# Side-chain swaps in a minibinder against ScdA

The target is the bacterial iron-sulfur cluster repair protein ScdA.

Target sequence: MDPADADTLRTGVGQLAAEHDEVGGALHRIRDLAMGYALPPDACATYDLTFRSLREFEADIHRHVHLENNILLPGMAALIA

Starting binder: RRIRFDLKGFSEADKGLIIRILQELVEYFPTYRVSRKLRESLDDDIKEKYDRKQEGPMDDREDFAIDLLEQLEEEDEQ

In silico complex, binder last:
Amino acid sequence: MDPADADTLRTGVGQLAAEHDEVGGALHRIRDLAMGYALPPDACATYDLTFRSLREFEADIHRHVHLENNILLPGMAALIA
Amino acid sequence: RRIRFDLKGFSEADKGLIIRILQELVEYFPTYRVSRKLRESLDDDIKEKYDRKQEGPMDDREDFAIDLLEQLEEEDEQ
Repeated sequence: MDPADADTLRTGVGQLAAEHDEVGGALHRIRDLAMGYALPPDACATYDLTFRSLREFEADIHRHVHLENNILLPGMAALIA
Repeated sequence: RRIRFDLKGFSEADKGLIIRILQELVEYFPTYRVSRKLRESLDDDIKEKYDRKQEGPMDDREDFAIDLLEQLEEEDEQ
């Protein structure tokens, strides 16, 4: 592995690991702003679609973070060790 | 393609709320791009396992969020 490539990977790994807690915080803030994704009684169709999409997005982000923690980051640590 | 949203049902309070939510959400995508770059360095068998488990429409979700945010901000600036 080219030393410059290894340094780029090391920087990316550090950035990703440091940002995982921030992602959880962002999802909590979004859920709080959305009031737990509770749809107001007079919400328009686009509002409803947005909340449904955000619920699905939250689930997708949780899955991606889980895979990053359990497959990607350990695989990267093995490569650059 | 860019999604065109019907915005006529949004009150000013609703638009402000959705803009705030979408602003938080779009800050995630740089992190997501870092993970996609890093995965290119994995051995092919590990990368294939990782990609199979990551199946989902994340690019579509980003497009939705960006398109809606841009359209809400365009209307708000008028």

All structures and binding outcomes here are computed predictions, and none comes from an experiment.

## D14→E and K53→V

In the starting design, which is the first reference, binder D14 rests against target Y47, and K53 against target L67 and I71. The candidate with both swaps is predicted to bind worse. It cannot be placed reliably on the target, so contacts do not explain the result or implicate either swap.

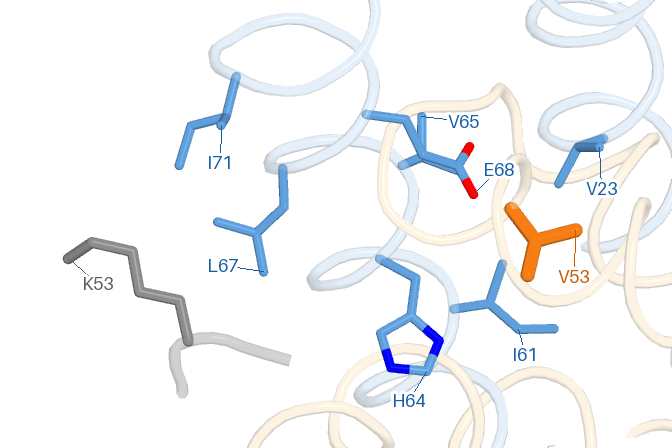
K53→V, overlaid on the reference pose near target L67 and I71, with the old side chain gray, the new orange and target residues blue. In every panel, a dashed line is a polar contact in that particular model; the text counts only contacts that most of the models share.

## I18→M and F64→Y

I18, in binder helix 1, touches target T50 and F51, while F64, in helix 3, meets target L49, T50 and S53. The prediction is essentially unchanged, and the reference stays. M18 adds target Y47, and Y64 hydrogen-bonds to T50 but leaves S53. Packing lost elsewhere along helix 1 may offset these gains.

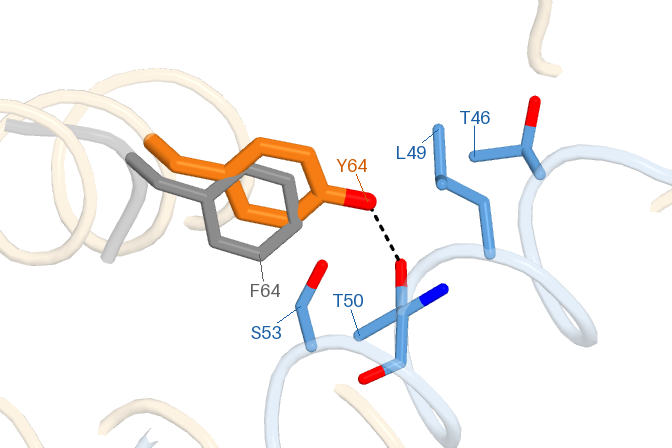
F64→Y beside target L49, T50 and S53.

## R39→K

Binder R39, in helix 1, only grazes target L72. The candidate comes out behind in the prediction. Although lysine preserves the charge, no dependable binding geometry emerges, and the marginal original contact does not explain why.

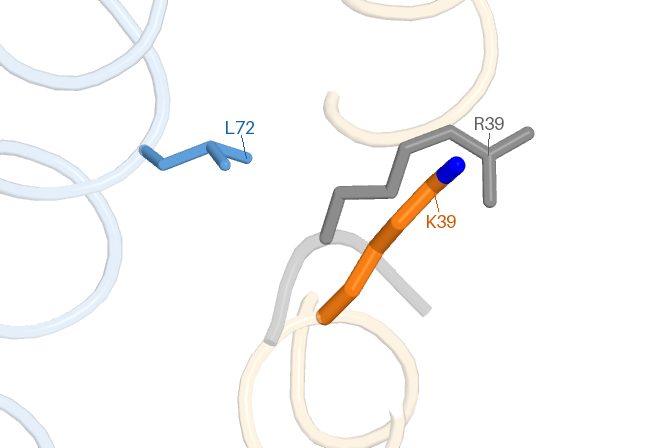
R39→K near target L72.

## E24→A

E24, in binder helix 1, forms a salt bridge with target R29 and lies against I30. The swap is predicted to destabilize the complex. Alanine still touches I30 but cannot pair with the arginine, so the missing salt bridge is the likely cost.

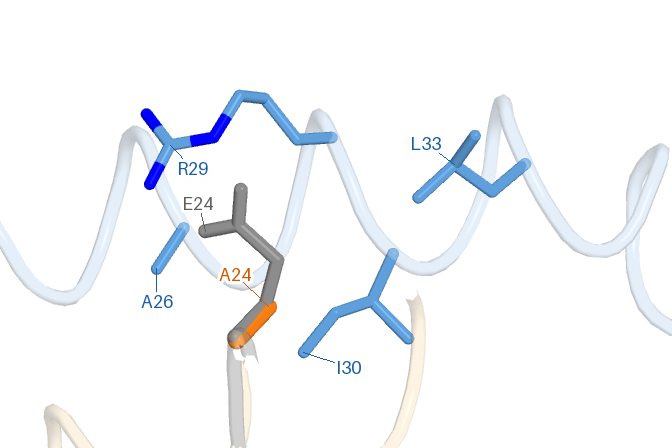
E24→A beside target R29 and I30.

## I18→F

Binder I18 sits against target T50 and F51. With phenylalanine there, the modelled interface improves greatly, and this candidate becomes the reference. F18 keeps both contacts and extends to target Y47. Methionine also reached Y47, without a net gain in its paired swap, so the benefit probably comes from fitting a broad, rigid ring against the target's aromatic side chains.

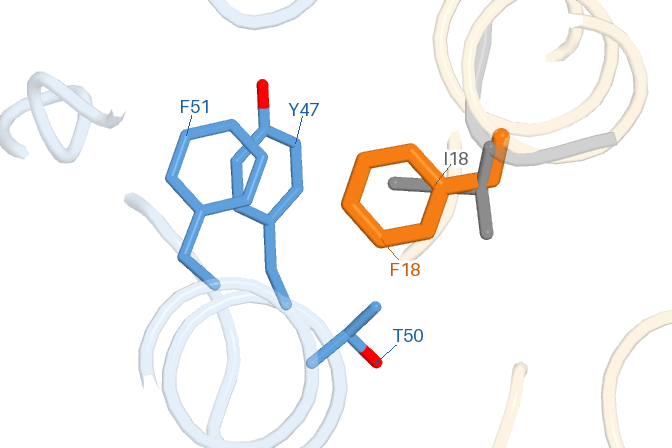
I18→F beside target Y47, T50 and F51.

## R61→F

R61, in binder helix 3, lies on target F57 and forms salt bridges with E56 and D60. This candidate is inferior by the score. F61 contacts target S53, L54 and F57, abandoning the acidic residues. The added nonpolar packing apparently fails to repay the lost charge pairing.

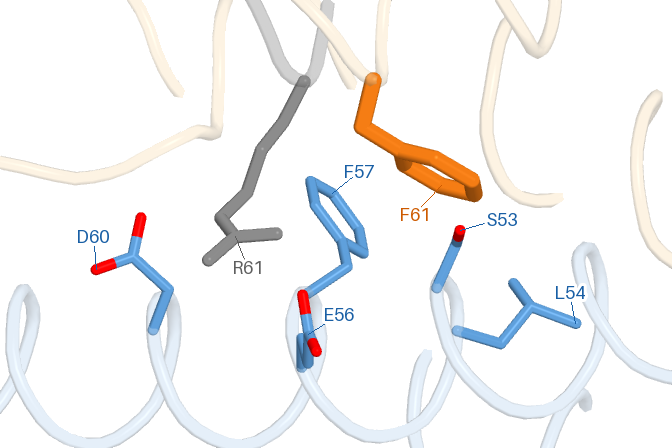
R61→F among target S53, L54, E56, F57 and D60.

## L17→F, E24→P and F29→Y

Along binder helix 1, L17 touches target L33, E24 engages target R29 and I30, and F29 meets target F57. The modelled interface deteriorates sharply. F17 adds target A34 and F51, and Y29 keeps F57, but P24 makes no lasting contact. Proline removes the salt bridge and tends to disrupt helices, making it the likeliest cause, although its effect is not isolated.

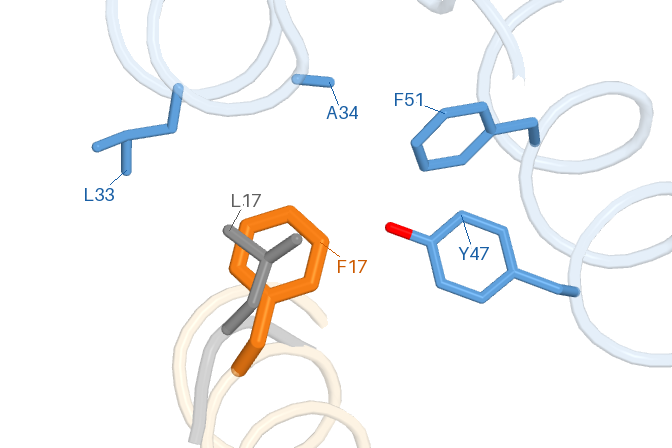
L17→F near target L33, A34 and F51.

## Y28→I

Y28, in binder helix 1, contacts target V23 and I61. The candidate is predicted to bind worse. I28 touches target V23, A26, L27 and F57 but leaves I61, and binder T31 loses its hydrogen bond to target E19. The shorter, branched side chain may change how the helix sits, loosening contacts farther along it.

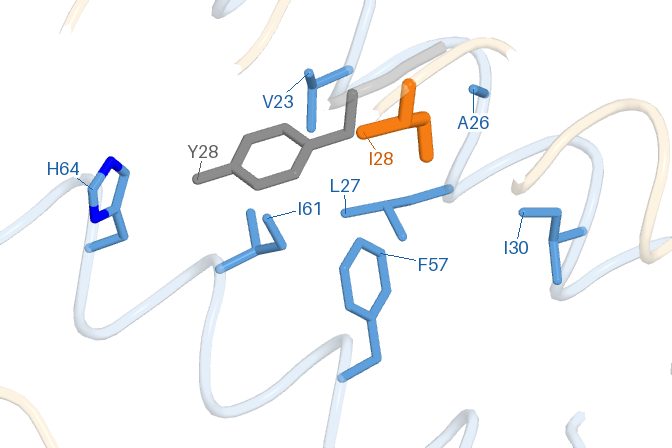
Y28→I among target V23, A26, L27, F57 and I61.

## S35→K, L42→F and G56→Q

Binder S35, in helix 1, touches target L16 and hydrogen-bonds to E68. In the binder's loops, L42 meets target L72, G75 and M76, and G56 brushes target R63. Together the swaps fall far behind in the prediction. K35 gains a salt bridge with E68, but F42 loses G75 and Q56 finds no stable partner. Binder L38 also leaves target L9 and V13, suggesting that added bulk disturbs the fit.

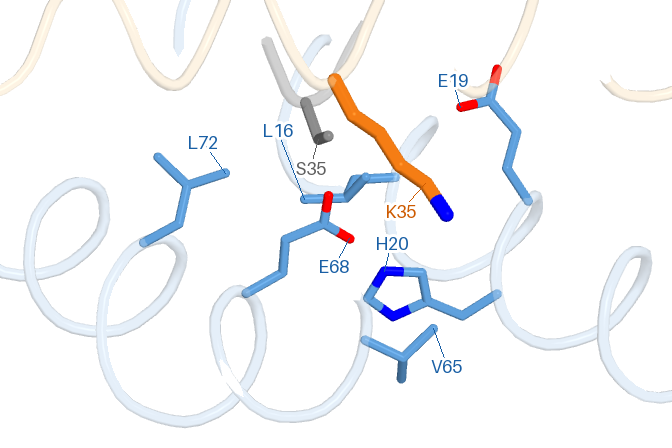
S35→K near target L16 and E68.

## Y28→F, Y50→M and R61→D

Binder Y28 touches target V23 and I61; Y50, in helix 2, covers target L67, E68, I71 and L72; and R61 pairs with target E56 and D60. The combination is predicted to destabilize the complex severely. F28 retains its neighbours and adds target A26 and F57, while M50 trades I71 and L72 for target H64. D61 loses the salt bridges and puts a negative charge near D60. Repulsion plausibly contributes, though the swaps cannot be separated.

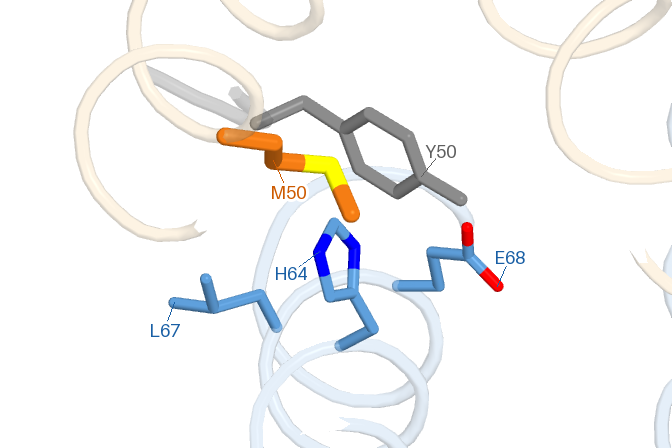
Y50→M near target H64, L67 and E68, with the old binder overlaid on the new pose.

## V34→R, S35→A and M58→I

In binder helix 1, V34 touches target G12, and S35 meets target L16 and E68. M58, in helix 3, contacts target F57, D60 and H64. The candidate is predicted to bind better and becomes the reference.

R34 stretches along target G12, Q15 and L16, hydrogen-bonding to Q15 and forming a salt bridge with E19. A35 gives up the hydrogen bond to E68, and I58 retains only H64. Arginine's new polar contacts may outweigh these losses, but no swap is tested alone.

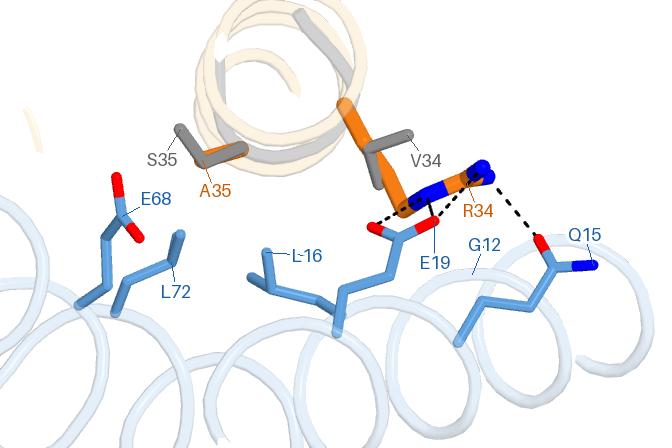
V34→R and S35→A beside target Q15, L16, E19 and E68.

## Y28→I alongside R34, A35 and I58

In the current reference, binder Y28 lies against target V23, F57 and I61. The candidate is markedly inferior by the score. I28 keeps these partners and adds target A26 and L27, yet binder T31 again loses its hydrogen bond to target E19, and binder position 35 again leaves target L16. Tyrosine may therefore matter for positioning the helix, beyond its immediate contacts.

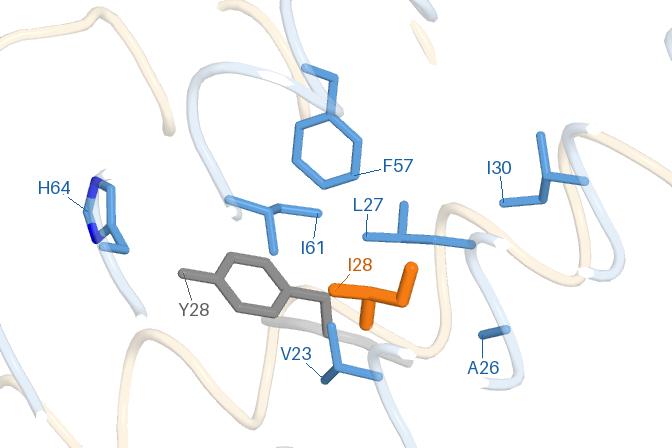
Y28→I near target V23, A26, L27, F57 and I61.

## F10→L, K53→R and P57→L

Binder loop residue F10 contacts target C44, T46 and Y47; K53, in helix 2, meets target L67 and I71; and loop residue P57 skims target D60. The candidate comes out about level in the prediction, so the reference stays. L10 loses T46, R53 leaves I71 but makes a backbone hydrogen bond with target R63, and L57 remains peripheral. Small gains and losses may cancel.

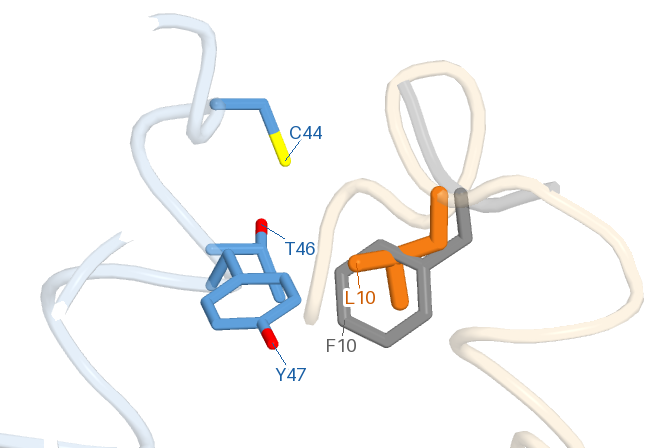
F10→L beside target C44, T46 and Y47.

## Y50→F and R61→F

Binder Y50 spans target L67, E68, I71 and L72, and R61 bridges to target E56 and D60. Predicted binding is much worse. F50 exchanges I71 and L72 for target H64, while F61 again replaces salt bridges with packing. The setback exceeds that of R61→F alone, hinting that the tyrosine hydroxyl also matters, although the references differ.

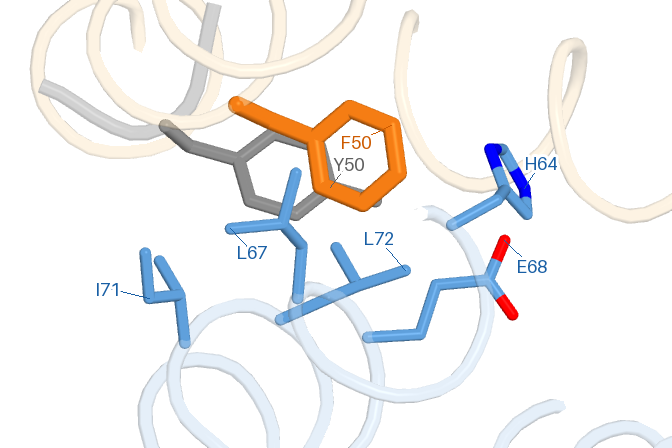
Y50→F among target H64, L67, E68, I71 and L72.

## Q54→S and G56→T

Q54, in binder helix 2, hydrogen-bonds to target H64 and touches L67, whereas binder G56, in the following loop, has no consistent partner. The pair is predicted to stabilize the complex and is carried into the reference. S54 largely withdraws, and T56 takes over the hydrogen bond while resting against target D60 and H64. The smaller serine may make room for threonine to anchor the loop, so the credit belongs to the pair.

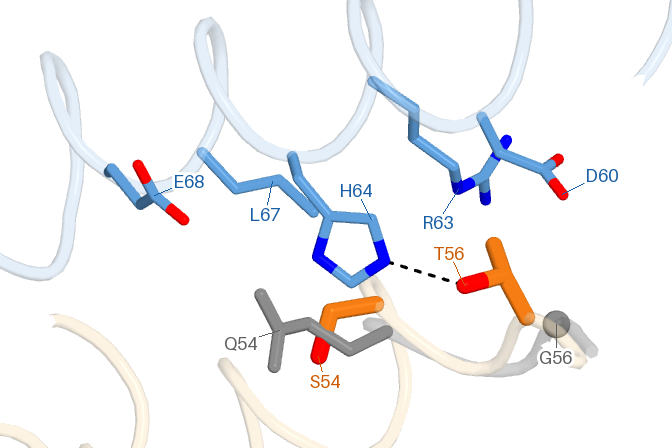
Q54→S and G56→T near target D60, H64 and L67.

## Y50→F

Binder Y50 still covers target L67, E68, I71 and L72. On removal of its hydroxyl, the modelled interface deteriorates. F50 loses L72, binder T56 disengages from target H64, and binder K53 loses its backbone hydrogen bond with target R63. The hydroxyl has no modelled hydrogen bond to the target, so it may act indirectly by positioning helix 2 and the loop.

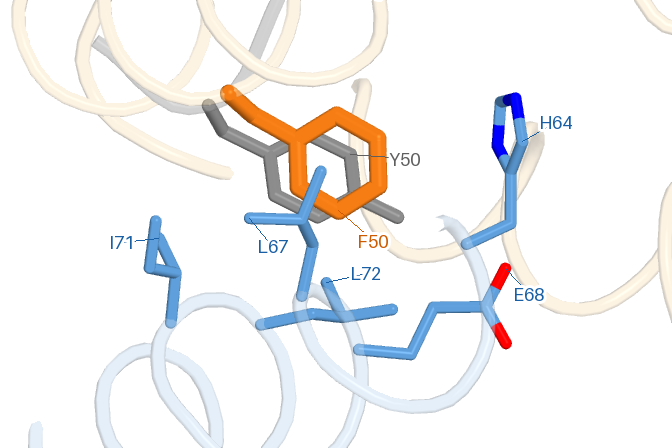
Y50→F beside target L67, E68, I71 and L72.

## F10→L and R61→F

Binder F10 rests on target C44, T46 and Y47, and R61 pairs with target E56 and D60. This candidate comes out behind in the prediction. L10 leaves T46, and F61 turns to target S53, L54 and F57. Since L10 was tolerated in an earlier combination and F61 was unfavourable alone, the lost salt bridges are the more probable cause.

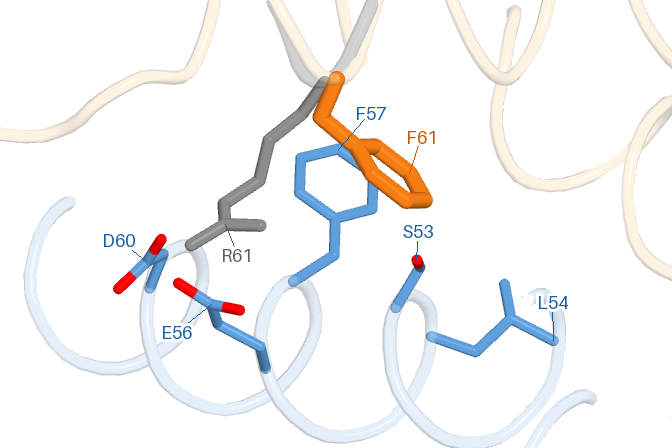
R61→F near target S53, L54, E56, F57 and D60.

## The design with I18→F, V34→R, S35→A, Q54→S, G56→T and M58→I

The best design overall carries these swaps and is predicted to bind far better than the starting binder, with a confidently modelled interface.

Final binder: RRIRFDLKGFSEADKGLFIRILQELVEYFPTYRRARKLRESLDDDIKEKYDRKSETPIDDREDFAIDLLEQLEEEDEQ

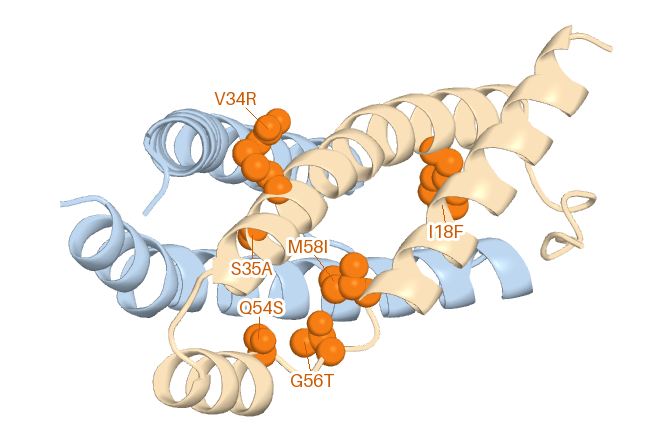
The final complex, with the target pale blue, the binder pale orange and side chains that differ from the start as orange spheres.

The predictions favor a nonpolar binding face supported by complementary charges. The clearest single gain is an aromatic ring at binder position 18, against target Y47, T50 and F51. Binder I21, L25 and L38 supply further hydrophobic packing, though they are never varied. Tyrosine is preferred at binder positions 28 and 50.

Among charged binder residues, the models favor glutamate at 24 facing target R29 and arginine at 61 facing target E56 and D60. Arginine at 34, reaching target Q15 and E19, is favored together with A35 and I58. Likewise, threonine at 56, bonded to target H64, is favored together with S54.

The predictions argue against trading salt bridges for packing, placing isoleucine at 28 or removing the hydroxyl at 50. Lysine at 39 is also disfavored, for unclear reasons. With less certainty, combined swaps warn against proline within helix 1, an acid at 61 and added bulk at 35 and 42. A side chain that gains neighbours can still lower predicted binding when contacts elsewhere are lost.